# Fitting a minibinder to a cupin domain

A methionine sits on a strand of the target, a cupin domain-containing protein from Campylobacterales, offering a flexible, nonpolar side chain in a site rich in acidic residues. Facing it is a helical minibinder of 92 residues.

Target sequence: MNIFENLNIPKVGENFEALYEKDGILIERIISSDTPDIKEYSQPYDEWLVLLKGEATLEINHEMILLEVGDTKLIKKDTPHKVISTKKGTIWLCIHLKNR

Starting binder: MSEEEYYREAAEAFLYLARNPRLALIAVAILRYALANGFGDYIAEEARRRLSEEDYRRVEEVFREEPGIRVSEEQFRRIVRVARRRIREERQ

The predicted pose of the binder on its target:
């Protein structure tokens, strides 16, 4: 599988595709529209992500954080966050560390 | 970069962001940083002079509705740089 191919860019929000899930580790490809789903997320586990294509802005604990291609971010468990803005076709790789 | 150039770059970035409804919250974050750091009146004056009435009202409403939005100095500089890059790309 090539992470940059066979993209399904949603009309609104994000498309989540599981690439790997075993032993409490979930790896997802996330593809964003230009109209992100404005929802507050707060997970009971750590989440690590990297932006592979496009641009995005997150709000993490009310702080705006702009991500460019190659930027990574660790979102610690129980941390409220939202996707505020994305370029159409933005690709994220996200790793959920559900076993702590 | 001189202090005056820095303020002008921030104002141009703010106006670009403010003119796009999807980016208004980011524009407000930039304005709050400027206010906290002593140059917000400059940006607010540029907004009054150079934004359409519609764009100005939208920013004012978001500013009122999102009092807690902030940006670090590092993120402010990055946002300004990215906005200025987008402006240059769109002119070509």
């Amino acid at each position: 599988m090539n992470i940059f191919e066979n993209l399904n860019i949603p009309k609104v929000g994000e498309n989540f595709e599981a690439l790997y899930e075993k032993d409490g580790i979930l790896i997802e490809r996330i593809i964003s529209s230009d109209t992100p789903d404005i929802k507050e997320y707060s997970q009971p586990y750590d989440e690590w992500l990297v932006l592979l294509k496009g641009e995005a802005t997150l709000e993490i604990n009310h702080e705006m954080i702009l991500l460019e291609v190659g930027d990574t971010k660790l979102i610690k468990k129980d941390t409220p966050h939202k996707v505020i803005s994305t370029k159409k076709g933005t690709i994220w790789l996200c790793i959920h560390l559900k076993n702590r | 970069m001189s202090e005056e150039e820095y303020y002008r770059e921030a104002a141009e970035a703010f106006l670009y962001l403010a003119r796009n409804p999807r980016l208004a919250l980011i524009a407000v974050a930039i304005l709050r940083y400027a206010l906290a750091n002593g140059f917000g009146d400059y940006i607010a004056e540029e907004a009054r002079r150079r934004l359409s009435e519609e764009d100005y009202r939208r920013v004012e409403e978001v500013f009122r509705e999102e009092p807690g939005i902030r940006v670090s100095e590092e993120q402010f500089r990055r946002i300004v740089r990215v906005a200025r890059r987008r402006i240059r790309e769109e002119r070509q």

Every structure and outcome here is a computational prediction, untested by experiment.

At the start, binder helix 2 rests on target T57, M64 and I84, a binder loop runs alongside target H62 to M64, and helix 5 covers target L66 and nearby acidic residues. Each mutant is made from, and compared with, the working design, meaning the best so far. All replacements are in the binder.

## Mutant 1

Q: Can I order R22K/R78Y/R85Q without worrying about losing binding?

A: No, predicted binding drops sharply. Binder loop residue R22 forms a salt bridge with target D34, while R78 and R85 in helix 5 pair with the acidic group of target E55, E68 and D71. The mutant cannot be placed reliably. Lost positive charge may be responsible, though no replacement is isolated.

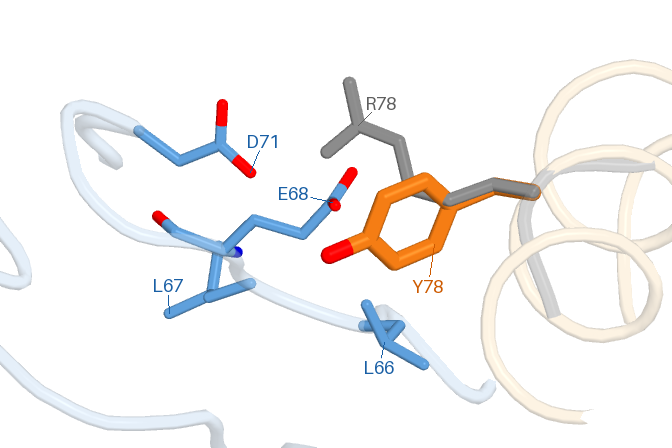
R78Y overlaid on the earlier pose, with the old side chain gray, the new one orange, and target L66, L67, E68 and D71 blue. These views use one predicted model apiece and draw its polar contacts as dashes; a bond that most other predictions lack is treated as absent in the text.

## Mutant 2

Q: Suppose someone swaps in R70K/V71H/I79F. Would that be an upgrade for binding?

A: No, a large predicted downgrade. In the binder loop, position 70 loses its hydrogen bonds to target N61 and M64, and H71 finds no steady partner. In helix 5, F79 spreads beyond target L66 onto T57, M64 and I65, while binder I26 loses its contact with M64. The bulkier rings may crowd their neighbors.

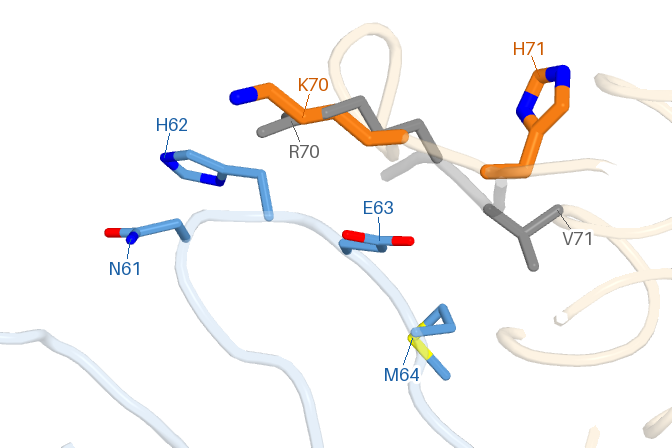
R70K/V71H beside target N61, H62, E63 and M64.

## Mutant 3

Q: Does I26V/R86F make this a weaker binder of the target?

A: Yes, it is predicted to be weaker. In helix 2, the shorter V26 keeps target M64 but no longer reaches T57. In helix 5, F86 lies against target E55 where arginine forms a salt bridge. Either loss could matter, and new packing of binder A29 on M64 apparently does not compensate.

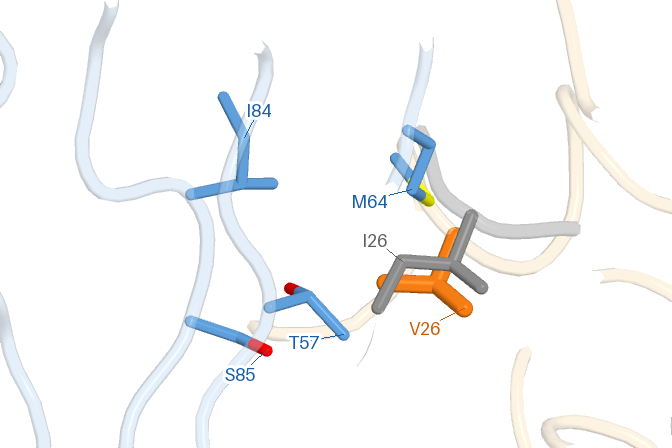
I26V near target T57, M64, I84 and S85.

## Mutant 4

Q: Does R22A/L23F/R78Y bring about stronger binding than that of the working design?

A: No, modelled binding weakens greatly, and no dependable pose emerges. Binder L23, in a loop, only grazes target S85, but the replaced arginines supply salt bridges to target D34, E68 and D71. As in mutant 1, positions 22 and 78 change together, so the tyrosine alone cannot be blamed.

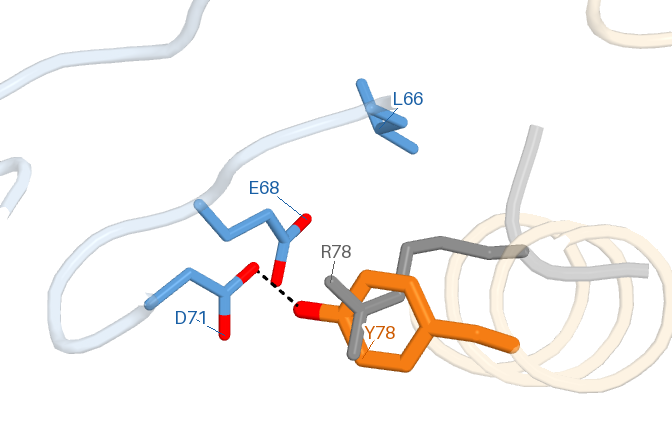
R78Y with target L66, E68 and D71.

## Mutant 5

Q: Does I79M/R81Y/R86I weaken or strengthen binding to the target?

A: It weakens predicted binding severely. In the working design's helix 5, I79 rests on target L66, R81 pairs with target E68, and R86 with target E55. The mutant's placement is uncertain, but removing positive charges opposite an acidic surface is a plausible cause.

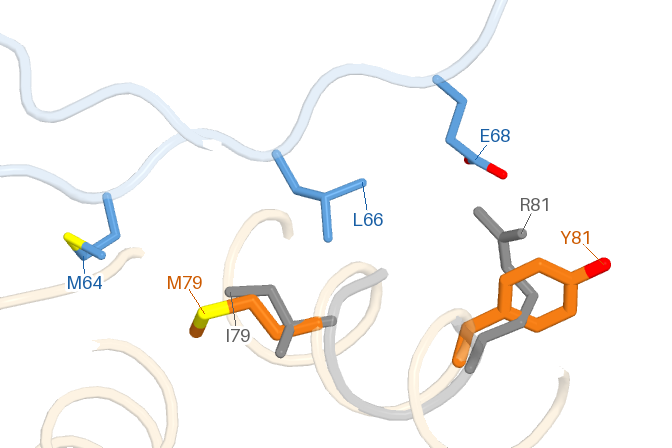
I79M/R81Y overlaid on the earlier pose, near target M64, L66 and E68.

## Mutant 6

Q: Can I order R22H/I26M/V82P without fear of losing binding?

A: Yes, binding is expected to hold roughly steady, although the pose shifts. Binder H22 leaves target D34 to hydrogen-bond with E55 and S85, and M26 extends its reach to target I65 and L66. Binder Y16 and S72 gain hydrogen bonds to target E55 and E63, respectively. Meanwhile P82 in helix 5 lets go of target L66 and E68, and binder L25 leaves I84. Gains seem to offset losses, and the starting binder remains the working design.

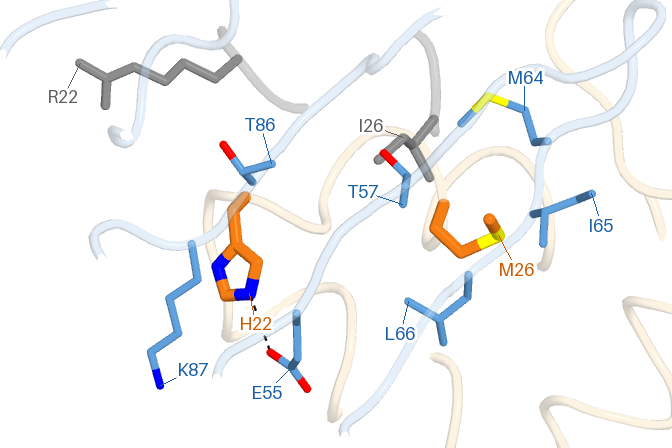
R22H/I26M among target E55, T57, M64, I65, L66, T86 and K87.

## Mutant 7

Q: Suppose someone swaps in L25Q/I26L/R70K. Is that an upgrade?

A: No, a predicted downgrade. In helix 2, Q25 still touches target I84, while L26 trades target M64 for L66. K70 keeps only its backbone hydrogen bonds, and binder E66 comes close to the similarly charged target E59. A polar glutamine and a differently branched leucine may fit this nonpolar patch less well.

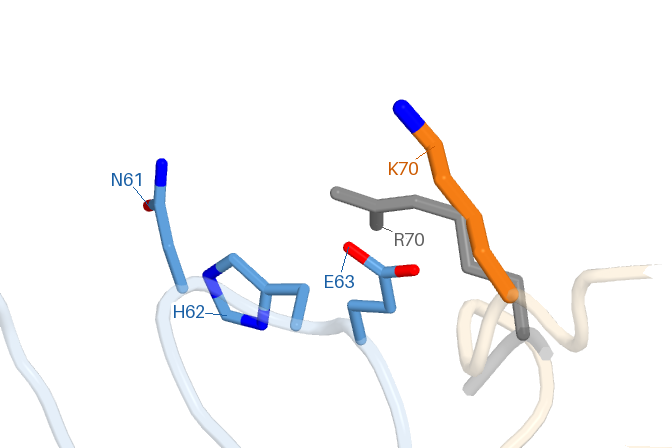
R70K next to target N61, H62 and E63.

## Mutant 8

Q: Does R70K alone make this a weaker binder?

A: No, computed binding is essentially unchanged, and the replacement is not kept. Lysine gives up the hydrogen bond to target N61 and packing on H62, but preserves backbone pairing with H62 and M64. That pairing probably matters more than the arginine tip, which suggests that the declines in mutants 2 and 7 involve their other replacements.

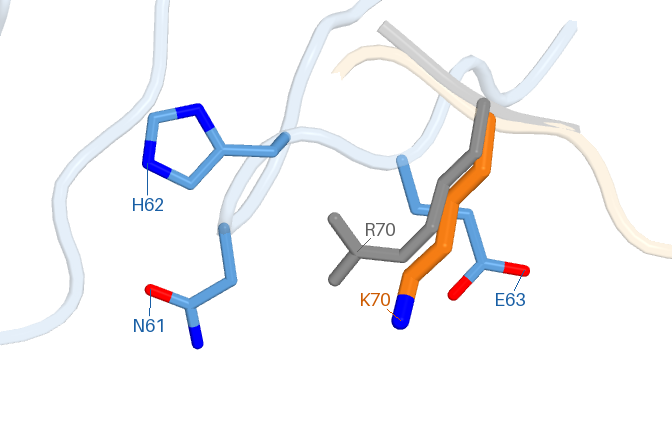
R70K alongside target N61, H62 and E63.

## Mutant 9

Q: Does V82E give stronger binding than the working design has?

A: No, predicted binding falls steeply, with no trustworthy pose. Binder V82 nestles against target L66 and E68. Glutamate would put a negative charge beside both a leucine and another carboxylate, likely costing favorable contact with water and adding repulsion. Since mutant 6 tolerates proline here, charge seems a better explanation than lost packing alone.

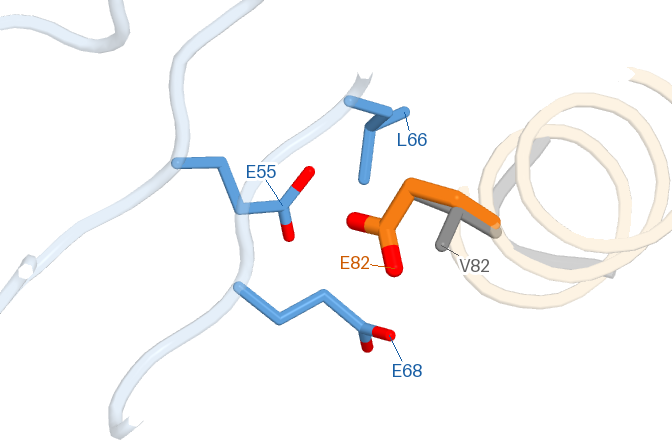
V82E overlaid on the earlier pose, with target E55, L66 and E68.

## Mutant 10

Q: Does R78K weaken or strengthen binding?

A: It strengthens predicted binding, and this mutant becomes the working design. Like arginine, binder K78 hydrogen-bonds to the backbone of target L66, packs against that residue and pairs with D71. Its contact with target E68 changes from a salt bridge to packing. The slimmer cation may fit more comfortably, though the contacts do not clearly explain the gain.

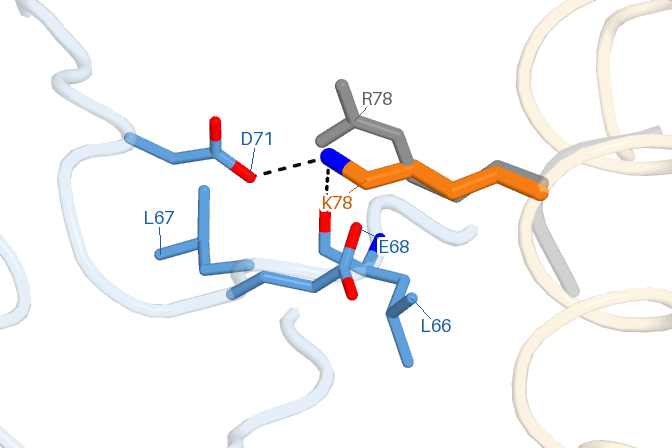
R78K facing target L66, L67, E68 and D71.

## Mutant 11

Q: Can I order A29R/I79S/R85S without worrying about binding?

A: No, binding is expected to drop a long way, and the pose is unresolved. The small A29 of helix 2 skims target M64, where arginine may be too bulky. The serines would probably sacrifice nonpolar contact with target L66 and salt bridges to E55 and E68. These effects cannot be separated.

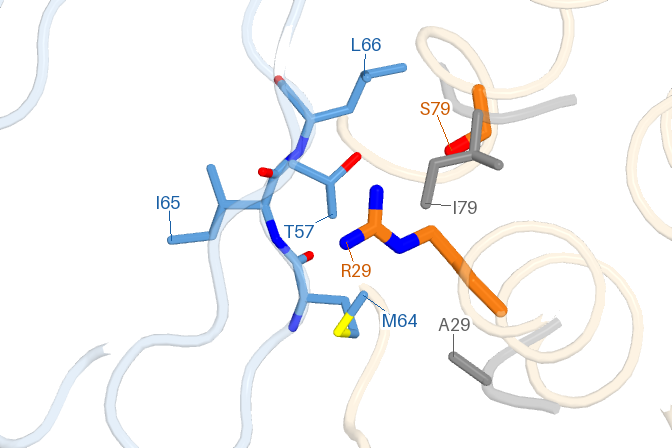
A29R/I79S near target T57, M64, I65 and L66.

## Mutant 12

Q: Suppose someone swaps in E65A/G68R. Would binding get an upgrade?

A: Yes, a predicted upgrade, and both replacements join the working design. Binder loop residue G68 hardly reaches target H62, whereas R68 lies against it. Binder position 65, in helix 4, has no lasting contact before or after. The new packing may help, as may a more positive binder facing an acidic site; neither replacement is tested alone.

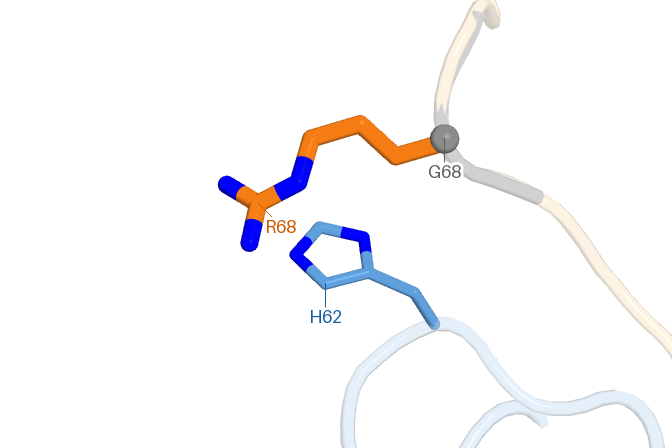
G68R beside target H62.

## Mutant 13

Q: Does A29S/I69L make the binder weaker?

A: No, modelled binding is about the same, so the working design stands. Binder S29 settles against target M64, while loop residue L69 keeps target E59 and M64 but loses H62. Binder E66 also approaches the like charge of E59. These small changes may cancel.

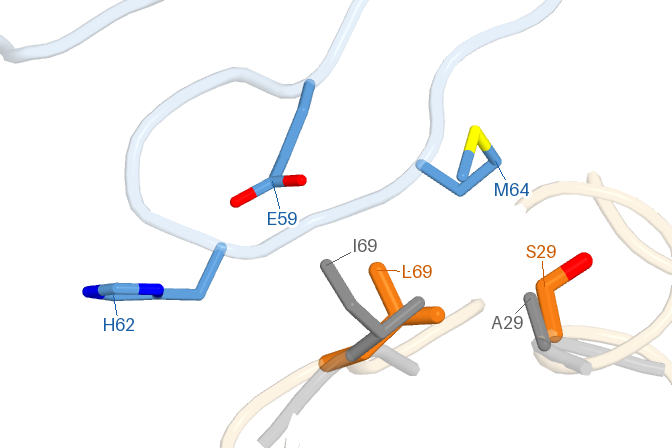
A29S/I69L around target E59, H62 and M64.

## Mutant 14

Q: Does S72I bring about stronger binding than the working design's?

A: No, binding is predicted to be far weaker, and the binder finds no convincing placement. Binder S72 only brushes target E63, so its contacts do not explain the result. Perhaps a small polar residue supports the turn from the loop into helix 5, which branched isoleucine would disturb.

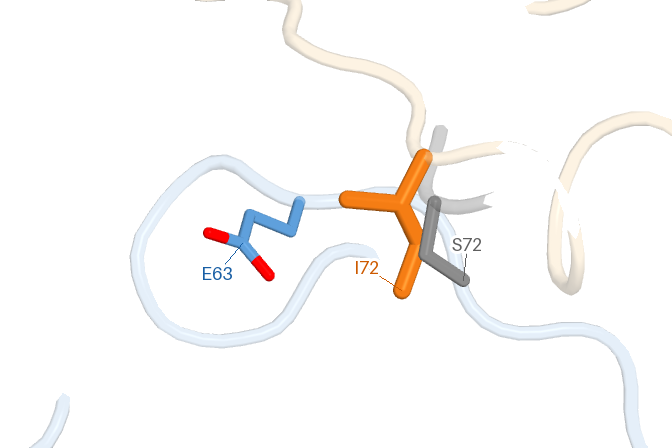
S72I near target E63.

## Mutant 15

Q: Does R22Q/V71I/V82I weaken or strengthen binding?

A: It greatly weakens computed binding. Neutral Q22 loses the salt bridge and hydrogen bond to target D34. Binder I71 still meets target M64, and I82 still meets L66 and E68. The lost charge pair is the most visible suspect, but mutant 6 manages without it in a shifted pose, and the isoleucines' extra bulk could contribute.

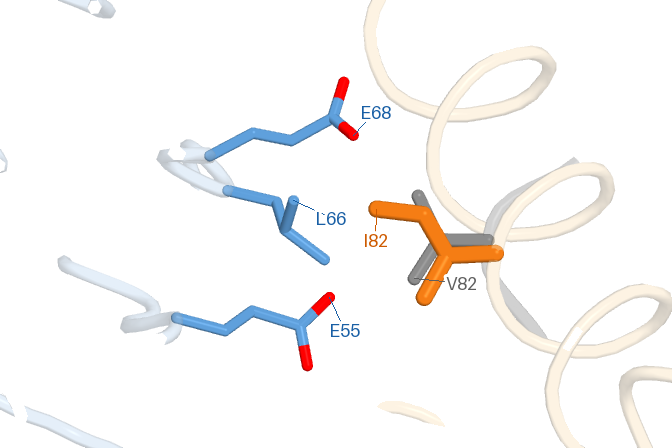
V82I with target E55, L66 and E68.

## Mutant 16

Q: Can I order R68T/V71S without risking a loss of binding?

A: No, predicted binding drops. Binder T68 stays against target H62 and adds a hydrogen bond, while S71 leaves target M64. Binder A29 gains contact with M64, and S72 bonds to target E63. The new contacts apparently do not repay the loss of positive charge, valine packing, or both.

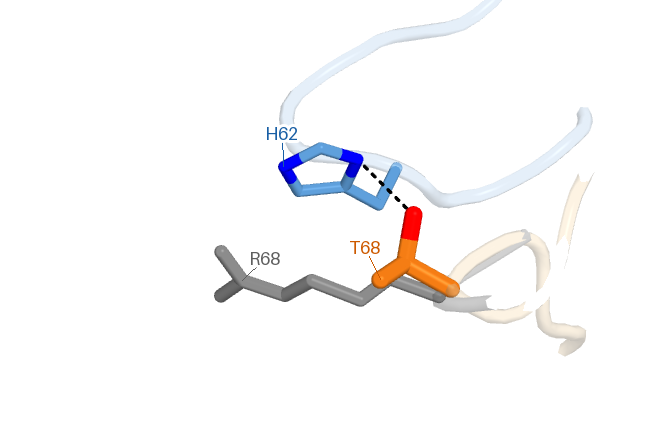
R68T next to target H62.

## Mutant 17

Q: Suppose someone swaps in R70H/K78M/R85K. Would that improve binding?

A: No, it is a major predicted downgrade, with no reliable pose. Methionine cannot reproduce binder K78's salt bridge to target D71 or its side-chain hydrogen bonding. H70 might also unsettle the loop along target H62 and M64, and the shorter K85 might reach target E55 and E68 less well.

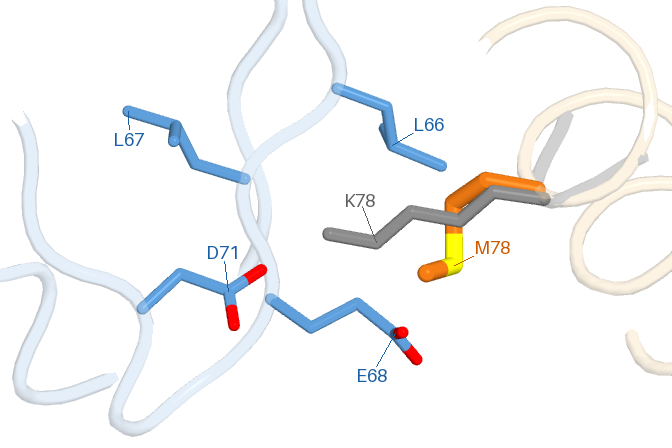
K78M overlaid on the earlier pose, by target L66, L67, E68 and D71.

## Mutant 18

Q: Does D41G/I69L make this a weaker binder of the target?

A: No, predicted binding is much the same, and neither replacement is kept. Binder position 41, in helix 3, has no steady target partner either way. L69 again holds target E59 and M64 while releasing H62, and binder A29 gains contact with M64. Together with mutant 13, this suggests leucine is tolerated here.

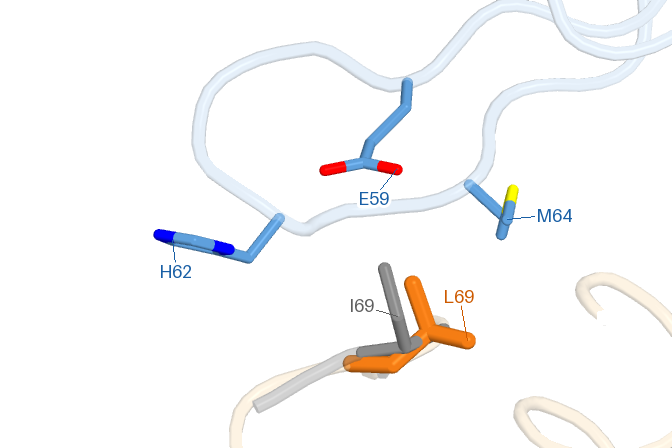
I69L among target E59, H62 and M64.

## Mutant 19

Q: Does L23K/A29S/D55A bring about stronger binding than that of the working design?

A: Yes, stronger binding is predicted, and all three replacements are kept. Binder S29 presses on target M64, K23 merely grazes target S85, and A55 in helix 4 makes no steady contact. Elsewhere, binder R22 loses its bond to the target D34 backbone, R85 loses its salt bridge to target E55, and E66 nears target E59, so contacts explain the gain poorly. Because A29S brings no net benefit in mutant 13, the more positive overall charge is a plausible contributor.

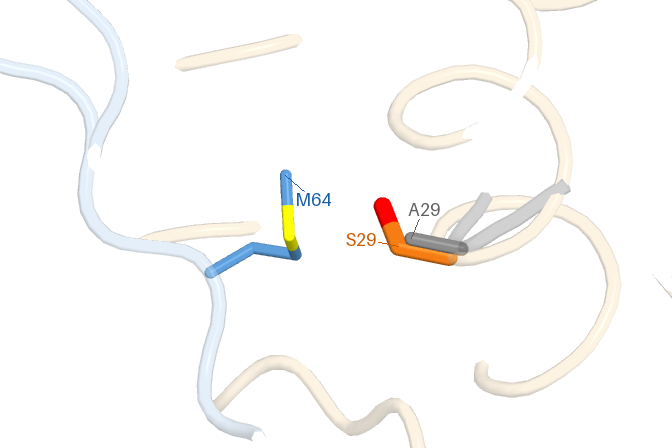
A29S beside target M64.

## The final design

Mutant 19 is the best overall, with far better predicted binding than the start and a confidently modelled interface. It carries L23K/A29S/D55A/E65A/G68R/R78K.

Final binder: MSEEEYYREAAEAFLYLARNPRKALIAVSILRYALANGFGDYIAEEARRRLSEEAYRRVEEVFRAEPRIRVSEEQFRKIVRVARRRIREERQ

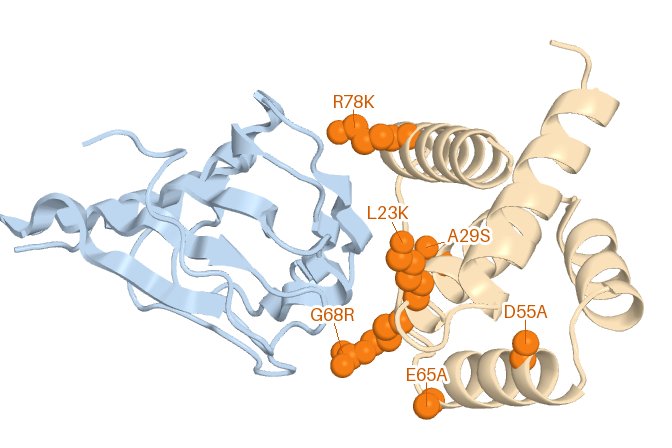
The whole final complex, with the target pale blue, the binder pale orange, and side chains that differ from the start as orange spheres.

## What this target wants

The predictions favor a nonpolar center of moderately sized side chains. Binder L25 and I26 cover target I84; I26, I69 and V71 surround target M64, with a small residue at 29; and I79 and V82 meet target L66. Hydrogen bonds to the target backbone come from the main chain at binder position 70, where arginine or lysine serves, and from Q75 and K78.

Around that center, they favor positive charge: binder R22 for target D34, K78 for D71, R81 and R85 for E68, and R86 for E55, with R68 against target H62. Lysine over arginine at 78 is the only gain traced to a single replacement.

The clearest things to avoid are glutamate at binder position 82 and isoleucine at 72. Less directly, the combined replacements argue against stripping positive charge from helix 5 or making positions 25, 71 and 79 polar.